User: How can a nanobody grip a surface that mixes greasy side chains, which favor burial, with polar groups that need new hydrogen bonds once water is displaced? My target is an RNA-binding protein from Chitinilyticum, possibly just one domain of it.

Target sequence: MQIMITNLPSDASAESVTRLLHEELGLGAAHDITMAPGLGERVAALFSLDASDAAVHALIDKLNGYHWQGRTLGASHASMFKE

Starting nanobody: QVQLQESGGGLVQTGGSLRLSCKASGRISSRTLMAWSRQAPGKQREFVASIDWSDGSTYYSGSVKGRFTVSRDNAKETVYLQMNDLKPEDSAVYYCAAFVFYREGGSPYVDYYWGRGTQVTVSS

Structure prediction before any mutation:
């Protein structure tokens, strides 16, 4: 399952997002963390997690509204990246 | 470029219902996530609901789950937020957002677009 985090601070990096996922949220199975820049100074991050649909949905619900480094984060499945 | 225009806000009594609309102009593709957020005076903007344009998957904040429904009409490029059983704490400016994903040279990118917002006021 691929997951997106949105509304990250502009100085977020794959390293800082990895620490959030692994250390703060305890998701050591999260992998392939990739930053996705775009218009303006906002960034998103993409990562993979091999878990049940229910566990992924619960994680997305937790990330939606999570306060981190002065930002209130958003999250969703990233299924729109299919080829 | 995507431009977003919300409508449907207003004054409603506790227990009432409203339906918000967000019309997108520009290019909406299967690589788009549409979302609703809200901000009350003096509070941080908070996530309300989202819909994945590719497969219609929906997500809700815990505070609105079971009361609000996000939906879409692909032909009209419009997203809706049906708000039922409204409470005074639902009073806020509601914003529509579009998150457009693309790849360039194999690297992922996401562009953010925001609407101007529509006021919802729930009286007790």
């Amino acid at each position: 399952m691929q997951i997106m985090i949105t509304n990250l601070p502009s100085d977020a990096s794959a390293e800082s997002v990895t620490r959030l996922l692994h250390e703060e949220l305890g998701l050591g199975a999260a992998h392939d963390i990739t930053m996705a820049p775009g218009l303006g100074e906002r960034v998103a991050a993409l990562f993979s997690l091999d878990a049940s649909d229910a566990a992924v949905h619960a994680l997305i619900d937790k990330l939606n509204g999570y306060h981190w480094q002065g930002r209130t984060l958003g999250a969703s499945h990233a299924s729109m990246f299919k080829e | 470029q995507v431009q977003l225009q919300e409508s449907g806000g207003g004054l409603v009594q506790t227990g009432g219902s409203l339906r918000l609309s967000c019309k997108a102009s520009g290019r909406i593709s299967s690589r788009t996530l549409m979302a609703w957020s809200r901000q009350a005076p003096g509070k941080q903007r908070e996530f309300v609901a989202s819909i994945d344009w590719s497969d219609g998957s929906t997500y809700y904040s815990g505070s609105v789950k079971g009361r609000f429904t996000v939906s879409r009409d692909n032909a009209k490029e419009t997203v809706y937020l049906q708000m039922n059983d409204l409470k005074p704490e639902d009073s806020a400016v509601y914003y529509c957002a579009a998150f457009v994903f693309y790849r360039e040279g194999g690297s992922p990118y996401v562009d953010y677009y925001w609407g101007r917002g529509t006021q919802v006021t729930v009286s007790s």

Expert: It has to cover the nonpolar patches without leaving polar groups stranded. All structures and outcomes here come from computational prediction rather than measurement, so real binding may differ. Numbering runs sequentially along each chain, without an antibody scheme.

User: What does the mutant with R31N in CDR1 and D52K in CDR2 do?

Expert: Both original residues lie against target M80, and D52 also hydrogen-bonds to target S79. The pair is predicted to diminish binding. No reliable pose emerges, so contacts cannot explain the loss, and the starting design remains the running best.

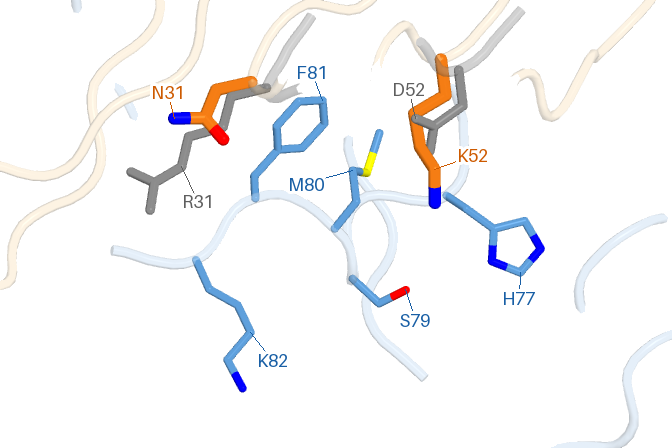
R31N and D52K near target H77, S79, M80, F81 and K82, with old side chains gray, new ones orange and target residues blue. The close-ups each come from a single predicted structure, whose polar contacts are dashed; the text counts only contacts that most of the models share.

User: What about D52N alone?

Expert: Replacing that same aspartate, beside target S79 and M80, is predicted to boost binding greatly. N52 still touches M80, and binder W114 gains contact with target R42, although binder positions 52 and 54 both lose their hydrogen bonds to S79. A small neutral amide may be cheaper than a charge to bury against methionine. This mutant becomes the running best.

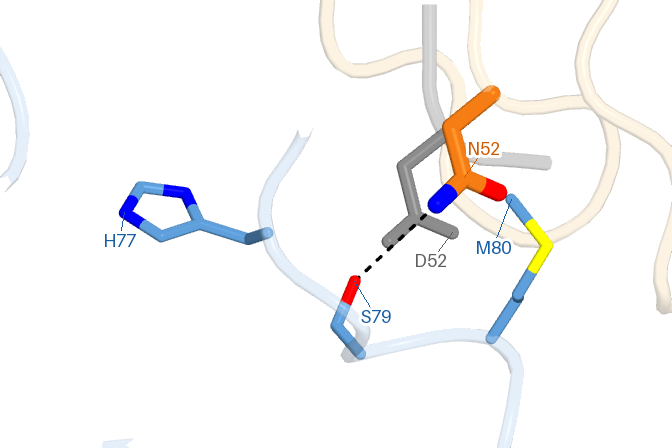
D52N beside target H77, S79 and M80.

User: On that background, what do N52F and Y59F do?

Expert: N52 touches target M80, while Y59, also in CDR2, rests on target I60 and S76 and hydrogen-bonds to H77. Binding is predicted to diminish sharply. F52 reaches target M80 and F81, and F59 still packs, but the H77 hydrogen bonds vanish and binder S54 leaves M80. Either the added bulk or the missing hydroxyl could be responsible.

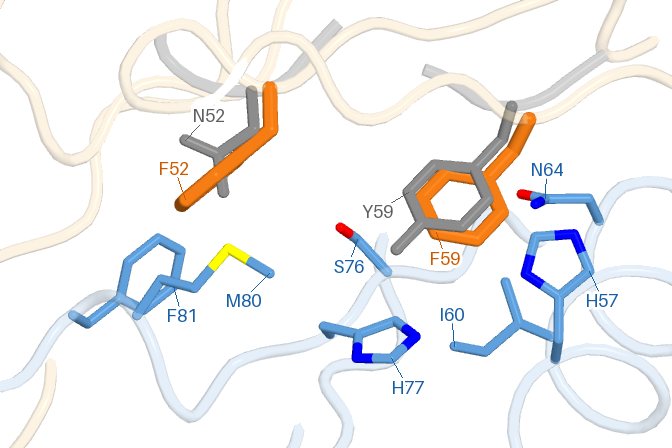
N52F and Y59F among target H57, I60, S76, H77, M80 and F81.

User: And T32M with D55N?

Expert: T32 in CDR1 only grazes target M80, and D55 in CDR2 hydrogen-bonds to target S79. This mutant is predicted to diminish binding. The nanobody docks differently, with neither new residue in lasting contact. Losing the aspartate's bond may contribute, though the replacements cannot be separated.

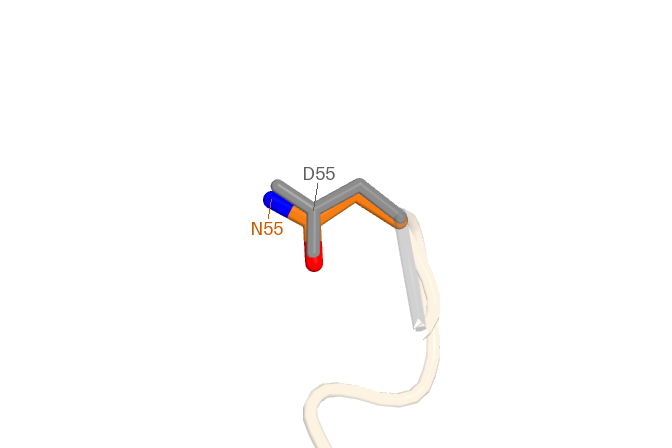
D55N with the old binder overlaid on the new pose, and no target residue near enough to draw.

User: How does L33N fare?

Expert: L33 in CDR1 sits against target M4 and S76, and the replacement is predicted to diminish binding severely. The pose shifts, N33 meets target L39 instead, and CDR2 loses contacts with target S76, H77 and M80. Asparagine is similar in size but polar, which suggests that leucine's nonpolar surface helps seat the nanobody.

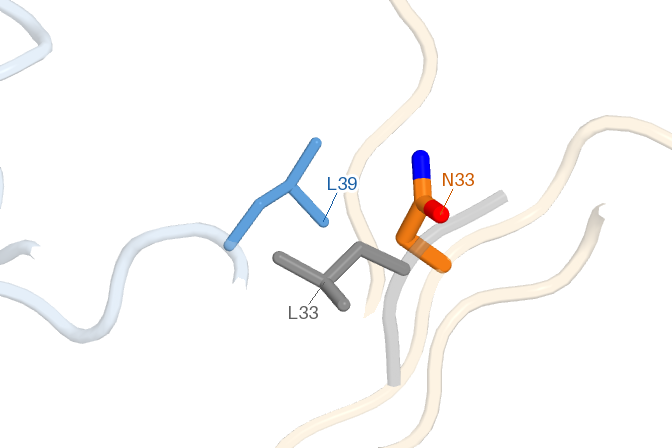
L33N near target L39, with the old binder overlaid on the new pose.

User: What happens with S30G and Y109S?

Expert: S30 in CDR1 brushes target M80, and Y109 in CDR3 leans on target P37. Together the replacements are predicted to diminish binding greatly, and the binder's placement becomes uncertain. Serine may cover the proline poorly, or glycine may loosen CDR1.

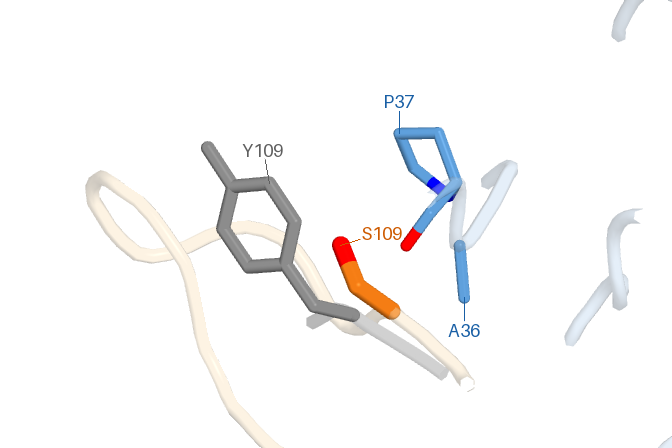
Y109S by target A36 and P37, with the mutant overlaid on the earlier pose.

User: What of Y59E with F101Y?

Expert: Y59 contacts target I60, S76 and H77, while F101 in CDR3 lies on target M4 and F81. The combination is predicted to diminish binding. E59 keeps I60 and hydrogen-bonds to target H57, but sits near the negative target D61. Y101 meets target L46 and F81, bonding to the latter's backbone. Charge repulsion may outweigh the new bonds.

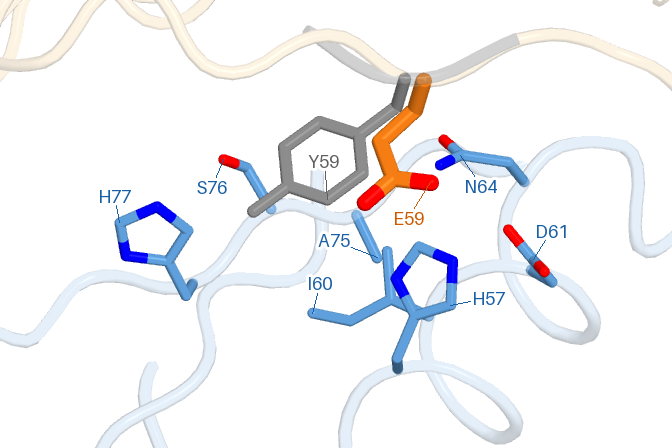
Y59E among target H57, I60, D61, S76 and H77.

User: And L33R together with F99L?

Expert: L33 touches target M4 and S76, and F99 in CDR3 covers target T6. Here binding is predicted to diminish steeply. R33 hydrogen-bonds to target N64 and the A75 backbone but gives up M4. L99 retains T6, while binder Y112 loses its packing against target T6 and V43. The new polar bonds apparently fail to repay the lost packing.

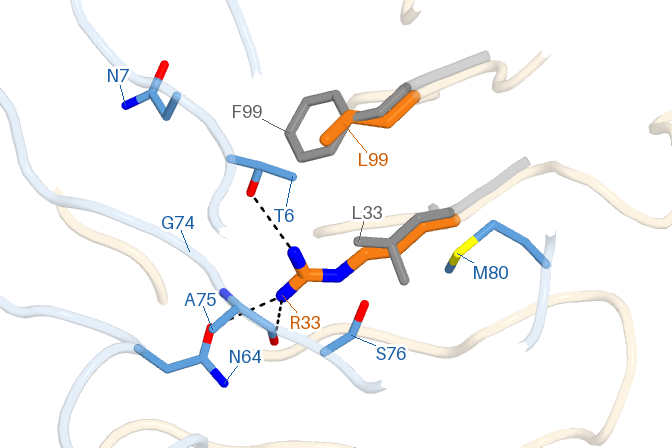
L33R and F99L with target T6, N7, N64, A75 and S76.

User: What do T32N and Y113E do?

Expert: Both original residues make only glancing contact, T32 with target M80 and Y113 of CDR3 with target L39. The mutant is predicted to diminish binding heavily and yields no dependable pose. Such light contacts do not explain this, though altered loop shapes might.

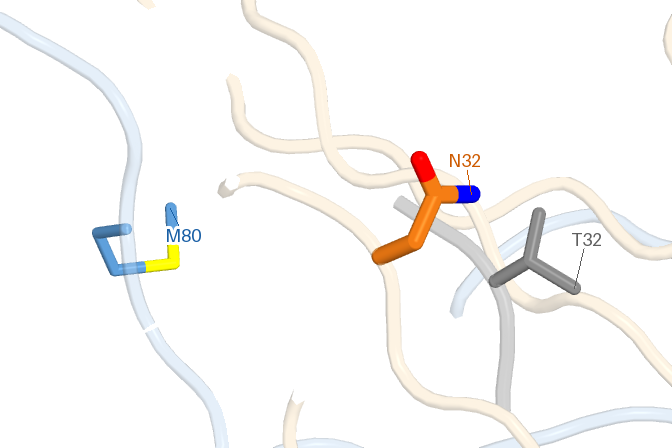
T32N beside target M80.

User: How about Y109V by itself?

Expert: Exchanging the tyrosine that lies on target P37 is predicted to diminish binding greatly. Again, no trustworthy pose forms. A short, branched valine may lack the necessary reach, which would also fit the earlier mutant carrying serine here.

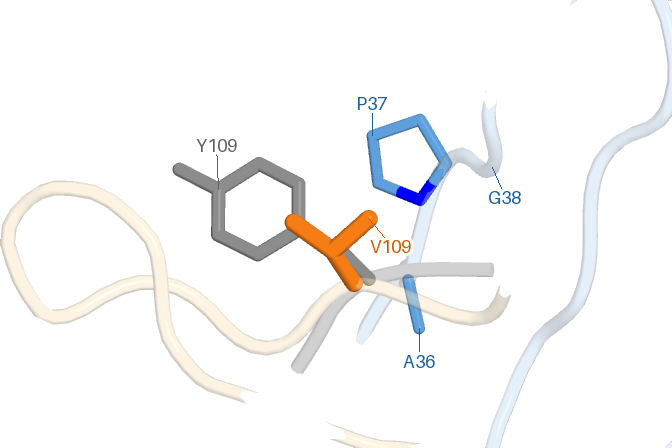
Y109V next to target A36, P37 and G38.

User: What comes of S54G with F101Y?

Expert: S54 in CDR2 touches target M80, and F101 touches target M4 and F81. This pair is predicted to boost binding, and both enter the running best. G54 only skims M80, and Y101 settles against target L46 and F81. Binder R31 gains hydrogen bonds to the backbone of target F81 and E83, while binder Y59 loses one to target H77. A better fit around the target's tail may explain the gain, but neither replacement can be credited alone.

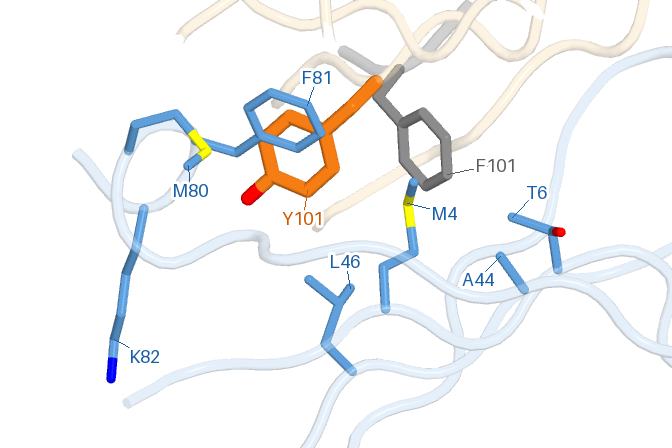
F101Y among target M4, L46, M80 and F81.

User: From there, what about S57N and Y59F?

Expert: Binder S57 in CDR2 grazes target H77, and Y59 now rests on target H57, I60 and S76. The replacements are predicted to diminish binding. N57 gains a hydrogen bond to H77, but F59 loses S76 and binder R31 loses its bond to target E83. Tyrosine may fit better even when its hydroxyl has no clear partner.

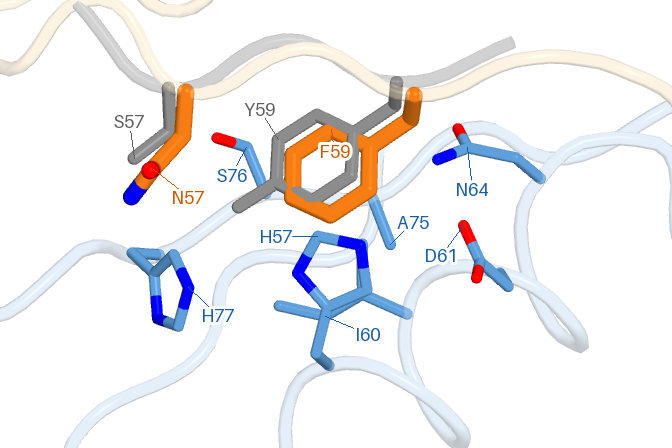
S57N and Y59F near target H57, I60, S76 and H77.

User: What does L33S do?

Expert: L33 still lies against target M4 and S76, and shrinking it is predicted to diminish binding sharply. S33 scarcely reaches target S76 and M80. Hydrogen bonds from binder R31 to target F81 and from binder N52 to target S76 also disappear. As with asparagine and arginine, the M4 contact is lost, suggesting a need for nonpolar bulk.

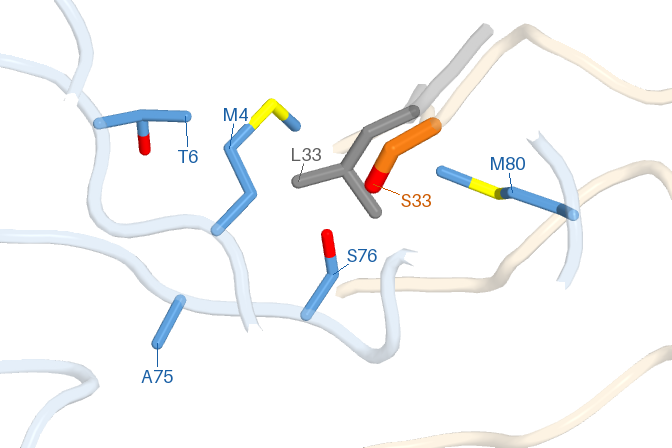
L33S with target M4, S76 and M80.

User: And R31D with Y112W?

Expert: R31 bonds to the backbone of target F81 and E83. Y112 in CDR3 nestles among target T6, N7, R42 and V43, hydrogen-bonding to the backbone of N7, V43 and L39. Binding is predicted to diminish drastically, with no reliable pose to inspect. Aspartate cannot donate arginine's hydrogen bonds, and tryptophan is larger than tyrosine and lacks its hydroxyl, so either could be at fault.

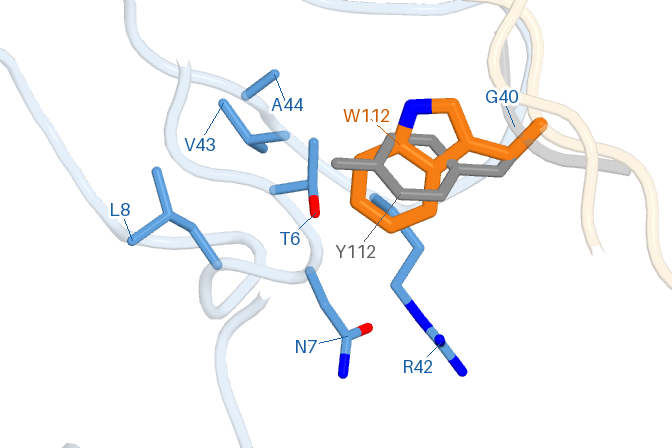
Y112W among target T6, N7, R42 and V43.

User: How do N52K and Y101F fare?

Expert: N52 now hydrogen-bonds to target S76 and the H77 backbone and touches F81, while Y101 lies on target L46 and F81. This mutant is predicted to diminish binding greatly. The pose moves, neither new residue keeps a stable contact, and binder R31 releases the target's tail. Lysine may be too long and charged for this spot, though it never appears as a lone replacement.

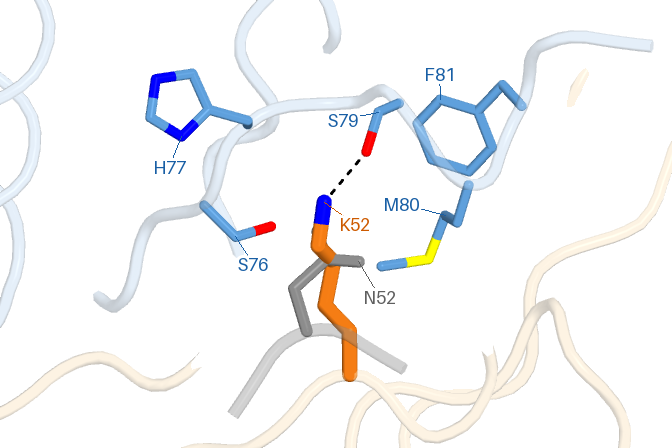
N52K near target S76, H77, M80 and F81.

User: What about S30G with P108E?

Expert: S30 lightly touches target F81, and P108 in CDR3 fits against target T34, A36 and L46. The pair is predicted to diminish binding severely. The nanobody adopts another pose, with G30 out of steady contact and E108 on target S76, pairing backbones with target H77. Proline's largely nonpolar patch probably suits a charge poorly, although S30G could also contribute.

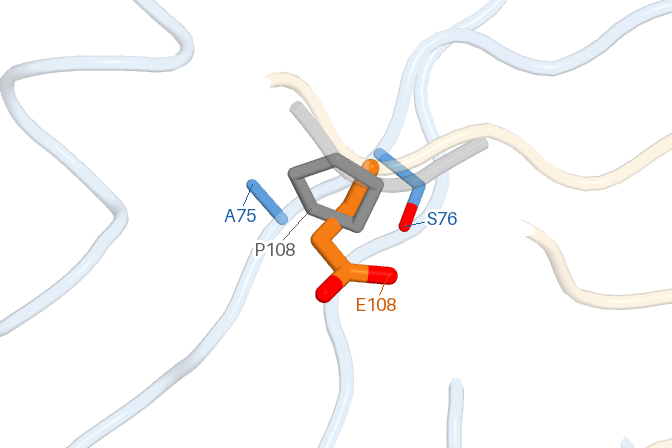
P108E by target A75 and S76, with the old binder overlaid on the new pose.

User: And V100I?

Expert: V100 in CDR3 has no persistent contact with the target, and the replacement is predicted to leave binding about the same. I100 makes none either, so the extra carbon is probably just tolerated. The running best keeps valine.

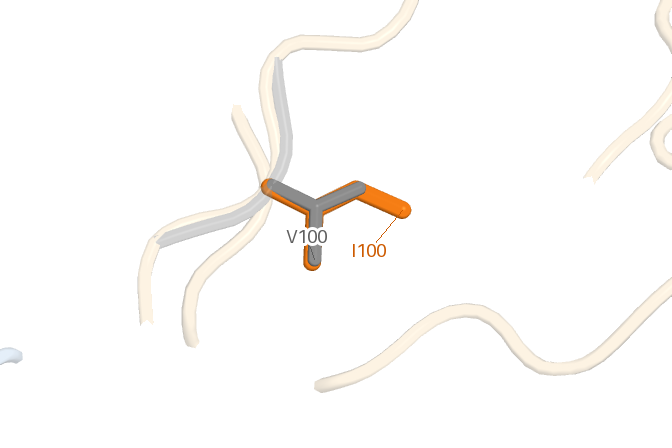
V100I, with no target residue close enough to show.

User: What do E104V and Y109R do?

Expert: E104 in CDR3 has no regular target partner, while Y109 rests on target P37. The mutant is predicted to boost binding and becomes the running best. V104 stays out of contact, R109 keeps P37, and binder Y59 regains a hydrogen bond to the target H77 backbone. Arginine's long chain may cover proline as tyrosine does and shorter residues cannot, but removing glutamate's charge could matter too.

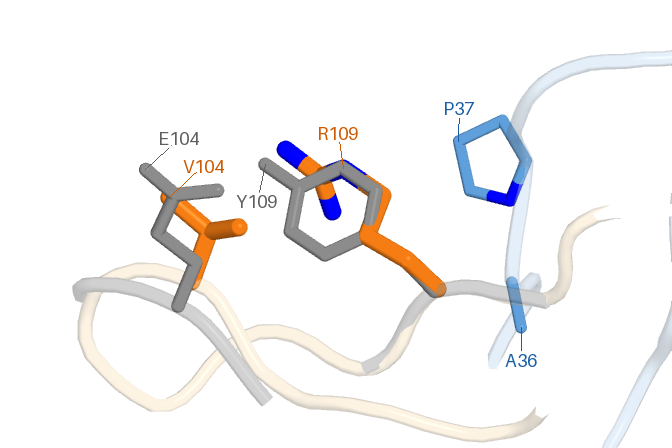
E104V and Y109R with target A36 and P37.

User: Which design is best overall?

Expert: The one carrying D52N, S54G, F101Y, E104V and Y109R. Its interface is modelled with confidence, and these replacements together are predicted to boost binding greatly over the start.

Final sequence: QVQLQESGGGLVQTGGSLRLSCKASGRISSRTLMAWSRQAPGKQREFVASINWGDGSTYYSGSVKGRFTVSRDNAKETVYLQMNDLKPEDSAVYYCAAFVYYRVGGSPRVDYYWGRGTQVTVSS

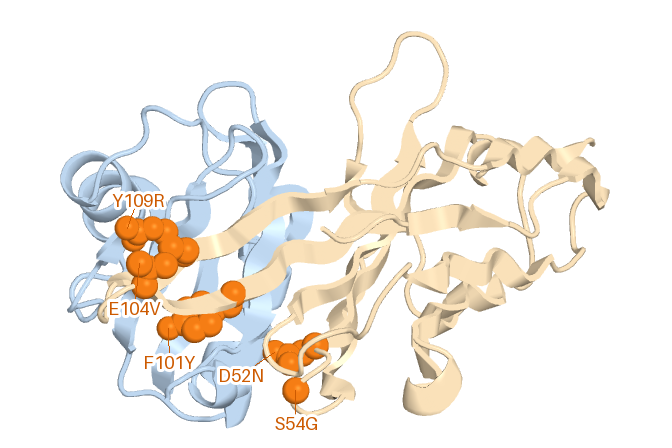
The whole final complex, with the target pale blue, the binder pale orange and side chains that differ from the start as orange spheres.

User: So what does this target want from a binder?

Expert: The predictions favor nonpolar packing bordered by hydrogen bonds, many of them to the target's backbone. Single replacements give the clearest evidence: leucine at binder position 33 against target M4 and S76, a small neutral amide at 52 beside target S76 and H77, and more reach than valine offers at 109 over target P37.

Paired replacements suggest, less firmly, keeping binder R31 and Y101 around target F81, Y59 on target H57 and I60, F99 on target T6, P108 on target A36 and L46, and Y112 by target N7 and V43. Binder V110 and D111 also bond to the target backbone, and framework Q44, R45 and F47 extend the interface, but none of these is varied.

The predictions disfavor polar residues at binder position 33, charge at 52, short side chains at 109, and probably acids at 31, 59 and 108. They also caution against trading established packing for a new hydrogen bond, or assuming that a loop residue with little contact is free to change.